The target is a HigA family addiction module antidote protein from an unclassified Gordonia, possibly just one domain of it. Its site is mostly helical, with a hydrophobic patch beside a run of acidic side chains.

Target sequence: MHQAIHPGEILAEEFMSDLGLSPRQLAGQLGVPVGDVREIIEGRRAISLTMSQRLGKLFNQSETFWLTLQTDHDKEVSARGAGGNVETR

The binder is a nanobody, numbered sequentially along its chain.

Starting sequence: QVQLQESGGGLVQSGGSLRLSCAASRNILYFHTMGWYRQAPGNQRELVASISMRGNLKYVDSVKGRFTISRDIAENTVYLQMNSLNPEDTAVYYCKGEIRHKGEITDYWGKGTQVTVSS

Predicted structure:
């Protein structure tokens, strides 16, 4: 069973690491608490519409880029919970 | 399970145009990189064009100005618009997707679509 990829991993690996941004630096550029960024990249906080808009503006992506990734992740996790809870497996 | 399906290949006269499509079974925003490769008989498979998750584009020198890679996120599809085709562009064209997860990259390939450019 392959794991769903949380959008926070994508943010950390595909954006922050490639651009040399720490969580503190990113939070500063977004205008949000650093704890929010850390929770997102660690997979403990969902990316809200508001956060998706801020990230999109910062990284020159659509306002819904991150929300789309979050929604897709949530659907995948939900589908695995509904379909993957088979006692024999 | 990621599947990539190419379409749009065929026979075209020199100077003509074709548009290749690569439909993905997964949201294409997840791909670290998606791209087009081609292989003519007796040659190694070579990169033609790629688009990264962040939107960065790459092209092999021989196609610059003639080919354009693009994507339609709503359709989960990556395109290769091929203009000003010449016989040297004749090859099987393959869609490739790369997914990065926890530092590892996994490659996915389509089955390919034939492009034949007649003189």
């Amino acid at each position: 069973m392959h794991q769903a990829i949380h959008p926070g991993e994508i943010l950390a690996e595909e954006f922050m690491s490639d651009l040399g941004l720490s969580p503190r630096q990113l939070a500063g550029q977004l205008g949000v608490p650093v704890g929010d960024v850390r929770e997102i990249i660690e997979g403990r906080r969902a990316i809200s519409l508001t956060m998706s808009q801020r990230l999109g503006k910062l990284f020159n992506q659509s306002e819904t880029f991150w929300l789309t990734l979050q929604t897709d992740h949530d659907k995948e996790v939900s589908a695995r919970g509904a379909g993957g809870n088979v006692e024999t497996r | 399970q990621v599947q990539l399906q190419e379409s749009g290949g065929g026979l075209v006269q020199s100077g003509g145009s074709l548009r290749l499509s690569c439909a993905a079974s997964r949201n294409i925003l997840y791909f670290h990189t998606m791209g087009w490769y081609r292989q003519a008989p007796g040659n190694q498979r070579e990169l033609v064009a790629s688009i990264s998750m962040r939107g960065n584009l790459k092209y092999v020198d021989s196609v610059k100005g003639r080919f354009t890679i693009s994507r339609d996120i709503a359709e989960n599809t990556v395109y290769l618009q091929m203009n000003s085709l010449n016989p040297e562009d004749t090859a099987v064209y393959y869609c490739k997707g790369e997914i990065r997860h926890k530092g590892e990259i996994t490659d996915y390939w389509g089955k390919g679509t034939q492009v034949t450019v007649s003189s």

The target's patch includes I5, I10, F15, L19, F65 and L69, and its acids include E9, E13, E14 and D18. Every structure and binding effect here is a computed prediction, not a measurement. Each design is compared with the parent sequence, the best so far, which changes only when beaten.

Q: What is the predicted binding consequence of L29F with R54V?

A: Decline. In CDR1, F29 keeps target F65 and L69 but loses T68. In CDR2, the short V54 keeps target F15 but gives up L19 and a backbone hydrogen bond to Q61. Either loss could be responsible.

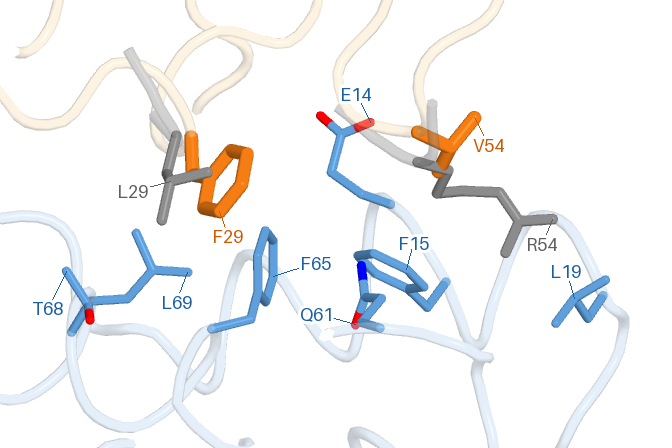
R54V and L29F near target F15, L19, F65 and L69, with old side chains gray, new ones orange and target residues blue. In every panel, a dashed line is a polar contact in that particular model; some don't hold up in repeat predictions, and the text doesn't count them.

Q: Would a design with Y30F and H101Y outcompete the parent sequence?

A: No, it is predicted to lose. F30 still lies against target I5, I10, L69 and D72, but without the hydroxyl it drops tyrosine's hydrogen bonds. In CDR3, Y101 trades a hydrogen bond to target E9 for packing. Their separate costs are unknown.

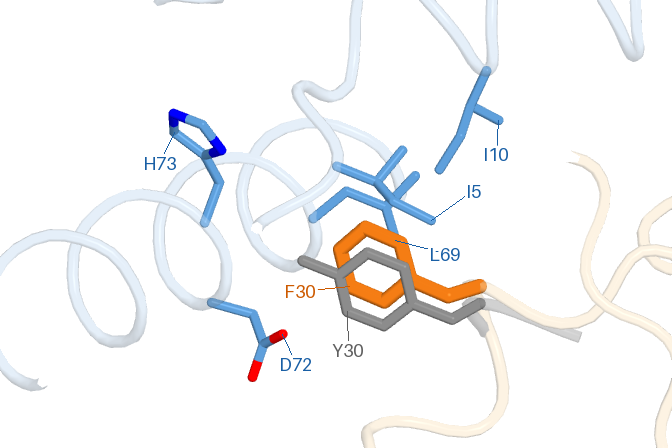
Y30F among target I5, I10, L69, D72 and H73.

Q: How do N27Q and H101T alter recognition of the target?

A: Predicted recognition is about unchanged, so the parent sequence stays. The longer Q27 in CDR1 settles against target T68 and D72, which asparagine only grazes, while T101 loses histidine's hold on I5 and E9. Gain and loss may cancel.

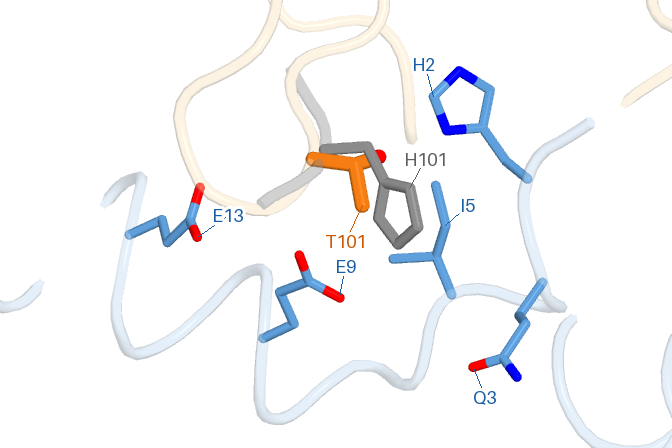
H101T near target Q3, I5 and E9.

Q: What verdict describes the expected effect of N27E with R100S on binding?

A: Decline. E27 also reaches target T68 and D72, but brings negative charge to an acidic surface. In CDR3, serine is too short and neutral to preserve R100's salt bridge to target E14 and hydrogen bond to the E13 backbone.

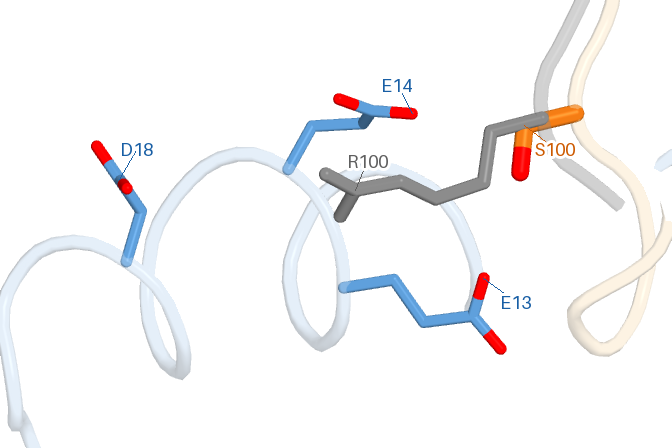
R100S beside target E13, E14 and D18.

Q: Would H32R with R54M win the target from the parent sequence?

A: Yes, the prediction says it would. In CDR1, R32 turns histidine's hydrogen bond with target E14 into a salt bridge. M54 loses the bond to target Q61 but, unlike valine, spans both F15 and L19. Both replacements plausibly suit their surroundings, and this design becomes the parent sequence.

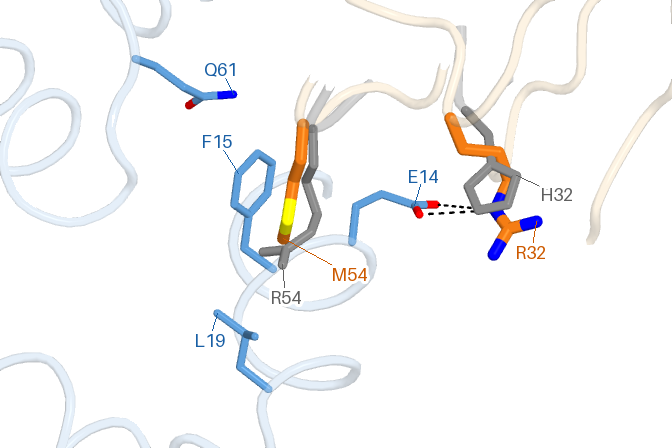
R54M and H32R with target E14, F15, L19 and Q61.

Q: What happens to recognition with N27D and R32L?

A: It is predicted to worsen sharply. No reliable pose emerges, so the new contacts are unknown. Leucine cannot form the salt bridge to target E14, and D27 may be repelled by target D72.

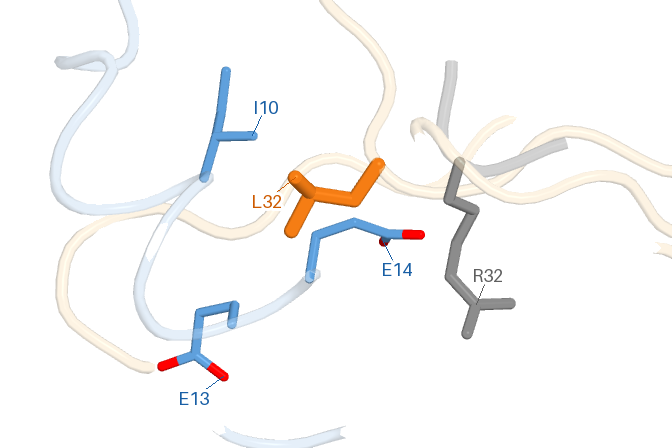
R32L near target I10, E13 and E14.

Q: How would you sum up the predicted binding effect of L29S with R32Y?

A: A steep decline. The model cannot place this binder with confidence. Serine removes the hydrophobic bulk covering target F65, T68 and L69, while tyrosine offers E14 no positive charge. Both may matter.

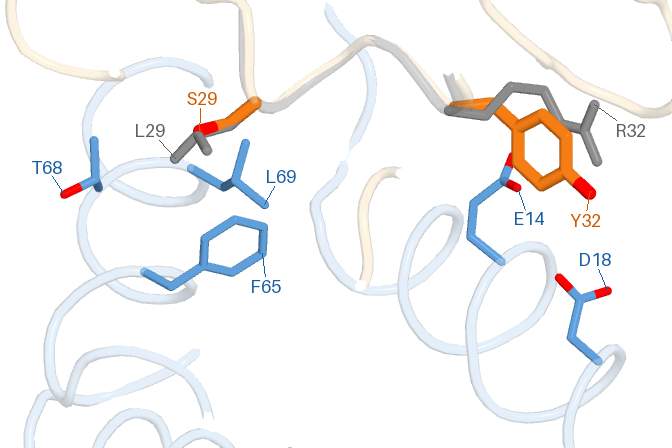
L29S and R32Y with target E14, F65, T68 and L69.

Q: Could R26N with R100N outcompete the parent sequence?

A: No, it is expected to lose badly. In CDR1, N26 lets go of target H2 and Q3. N100 hydrogen-bonds to target E13 and E14, but the salt bridge is gone, hinting that neutral bonds are a poor substitute here.

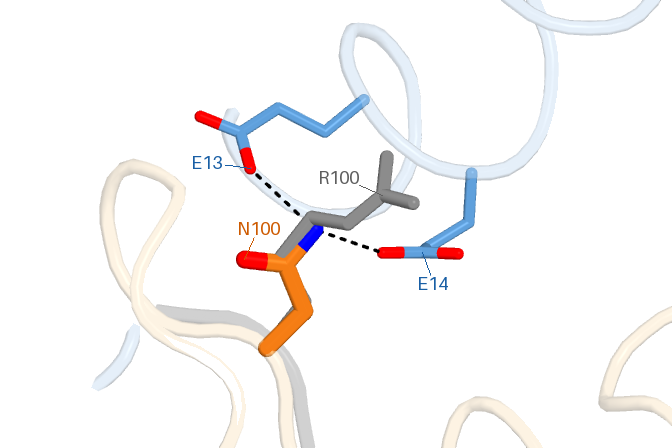
R100N facing target E13 and E14.

Q: How does recognition respond to N27L, Y30S and R32E?

A: In the prediction it worsens greatly, with no trustworthy pose. L27 replaces a residue making little contact. The likelier causes are S30, which removes the ring from the target's hydrophobic patch, and E32, which sets an acid against target E14.

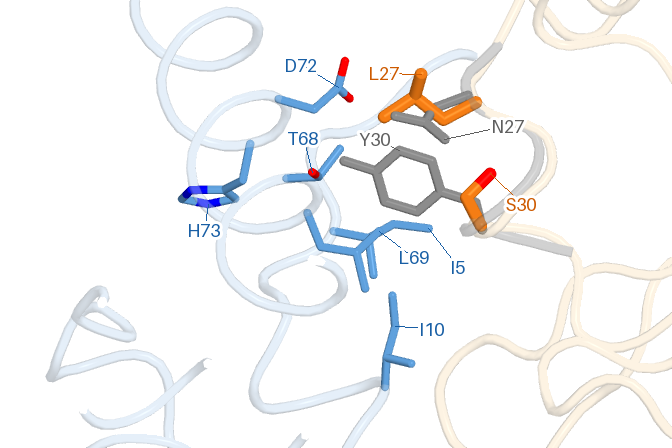
Y30S and N27L, laid onto the parent's pose, near target I10, T68, L69 and D72.

Q: What are L29G and Y30S predicted to do to binding?

A: Decline. G29 merely brushes target F65 and L69, and S30 scarcely reaches I10 and L69, leaving the patch poorly covered. A pose survives, though, suggesting that Y30S alone does not explain the previous design's larger fall.

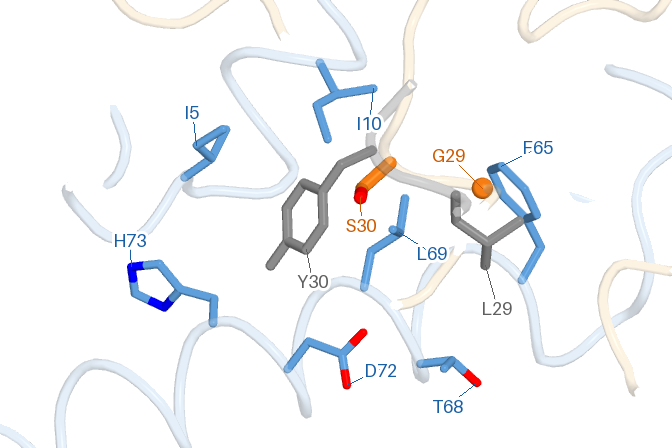
Y30S and L29G over target I10, F65, T68 and L69.

Q: Would a design carrying M53V and N56R beat the parent sequence?

A: Yes, and by a wide predicted margin. In CDR2, N56 has no lasting contact, whereas R56 forms a salt bridge with target D18. The smaller V53 keeps target E14 and F15 while releasing I10 and F65. Binder M54 now reaches target D18 too, and binder N27 hydrogen-bonds to target T68. The new charge pair is an appealing explanation, but neither replacement is tested alone. Both enter the parent sequence.

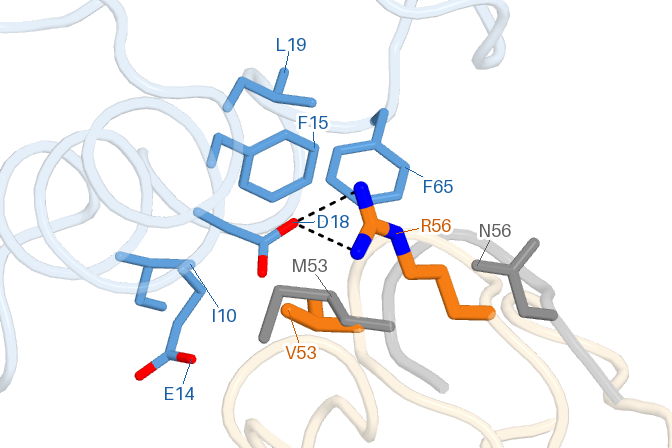
M53V and N56R with target I10, E14, F15 and D18.

Q: How do Y30F and R100H change the way the binder recognises the target?

A: Modelled recognition becomes far worse. F30 keeps its packing but loses hydrogen bonds to the target backbone at L69 and H73. H100, shorter than arginine and mostly neutral, abandons the salt bridges to target E13 and E14.

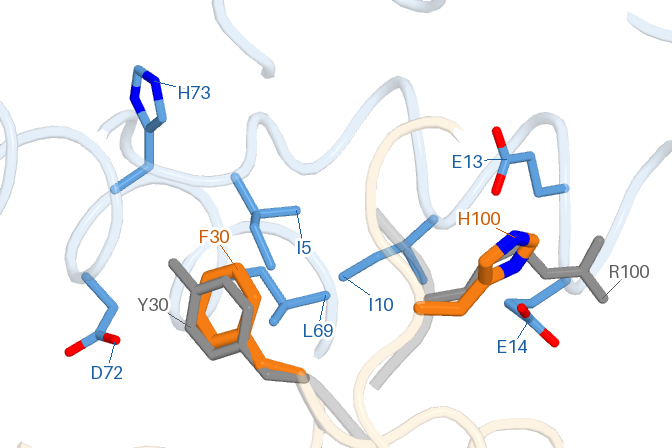
Y30F and R100H with target I10, E13, E14, L69 and H73.

Q: What verdict fits the predicted binding consequence of R26I, Y30F and M34L?

A: Improvement. I26 exchanges arginine's contacts with target H2 and E76 for hydrophobic packing on M1. F30 again loses its hydrogen bonds, but now also touches target M1. Position 34 in CDR1 makes no steady target contact before or after. Credit cannot be divided, but the tyrosine hydroxyl is dispensable in this setting, which casts suspicion on R100H in the previous design. All three replacements join the parent sequence.

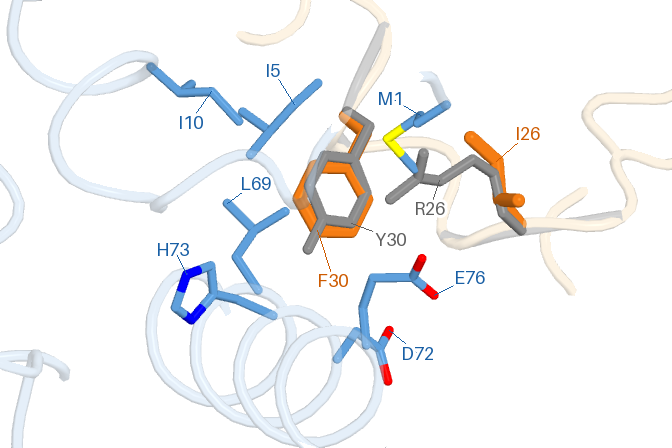
Y30F and R26I near target M1, I5, L69 and E76.

Q: Would L29T, R32K and I99V together outcompete the parent sequence?

A: No, they are predicted to fall behind. T29 still meets target F65 and L69, with less hydrophobic surface. K32 touches target E14 but forms no salt bridge, so charge alone may not reproduce arginine's reach and geometry. Position 99 in CDR3 only skims target I5 either way. Binder N27 also loses its bond to target T68.

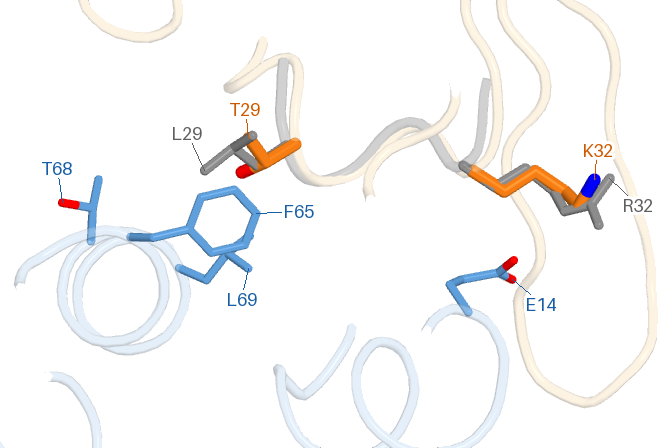
L29T and R32K with target E14, F65, T68 and L69.

Q: What do N27Y, F30N and V53W do to recognition?

A: Predicted recognition deteriorates severely, and no dependable pose remains. Y27 may disrupt asparagine's hydrogen bonds to target T68 and D72, N30 puts a polar group in the hydrophobic patch, and tryptophan may crowd target I10 and F15.

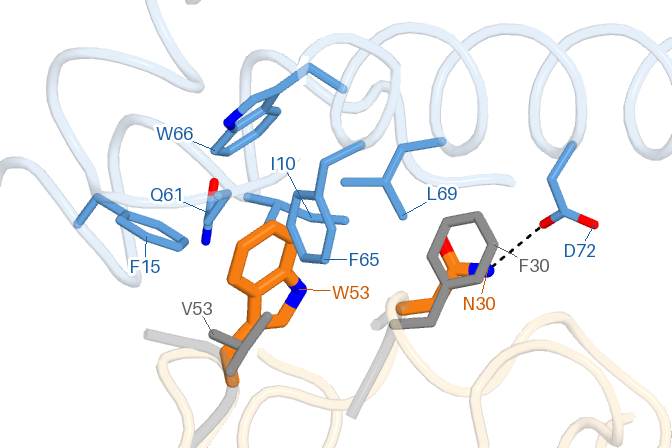
V53W and F30N among target I10, F15, F65 and L69.

Q: Briefly, what is the expected binding consequence of V53F with R56K?

A: A large decline. The placement is too uncertain to read contacts from. Another aromatic ring at 53 may be too bulky beside target I10, E14 and F15, or lysine may fail to hold D18 as arginine does.

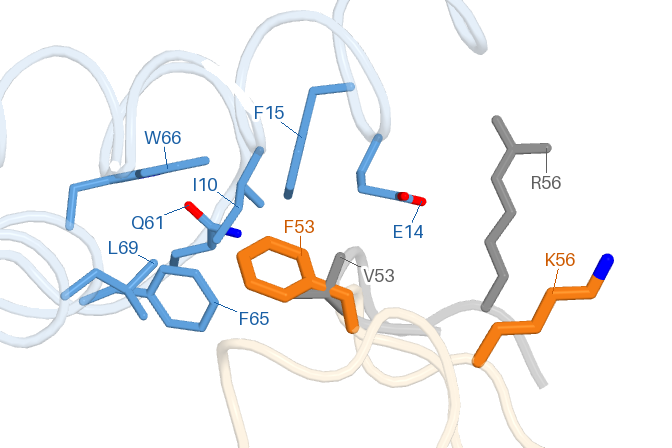
V53F and R56K near target I10, E14 and F15.

The best design overall carries R26I, Y30F, H32R, M34L, M53V, R54M and N56R. It is predicted to bind far better than the start, with a confidently modelled interface.

Final sequence: QVQLQESGGGLVQSGGSLRLSCAASINILFFRTLGWYRQAPGNQRELVASISVMGRLKYVDSVKGRFTISRDIAENTVYLQMNSLNPEDTAVYYCKGEIRHKGEITDYWGKGTQVTVSS

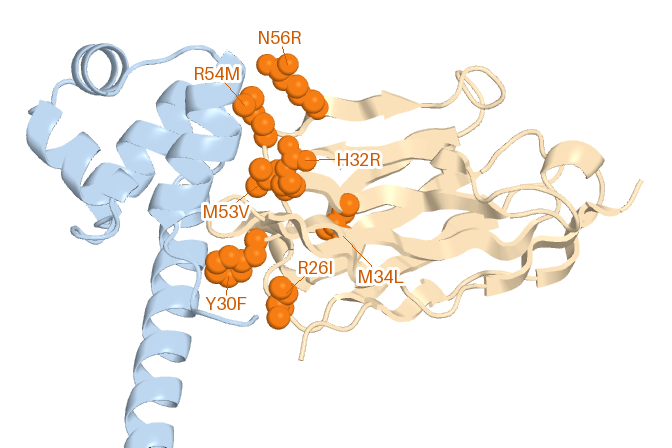
The final complex, with the target pale blue, the binder pale orange and side chains that differ from the start as orange spheres.

For this target, the predictions favor arginines along the acidic edge: binder 32 against target E14, 56 against D18, and 100 against E13 and E14. Over the hydrophobic patch they favor leucine at 29, an aromatic ring at 30, compact valine at 53 and a long side chain such as methionine at 54. At the margins, binder I26 covers target M1, N27 hydrogen-bonds to T68 and D72, and H101 and the K102 backbone bond to E9.

They disfavor small or polar residues at 29 and 30, aromatic bulk at 53, acids at 27 or 32, and giving up those three arginines, even for lysine at 32 or 56. Because every design combines replacements, these preferences remain inferences.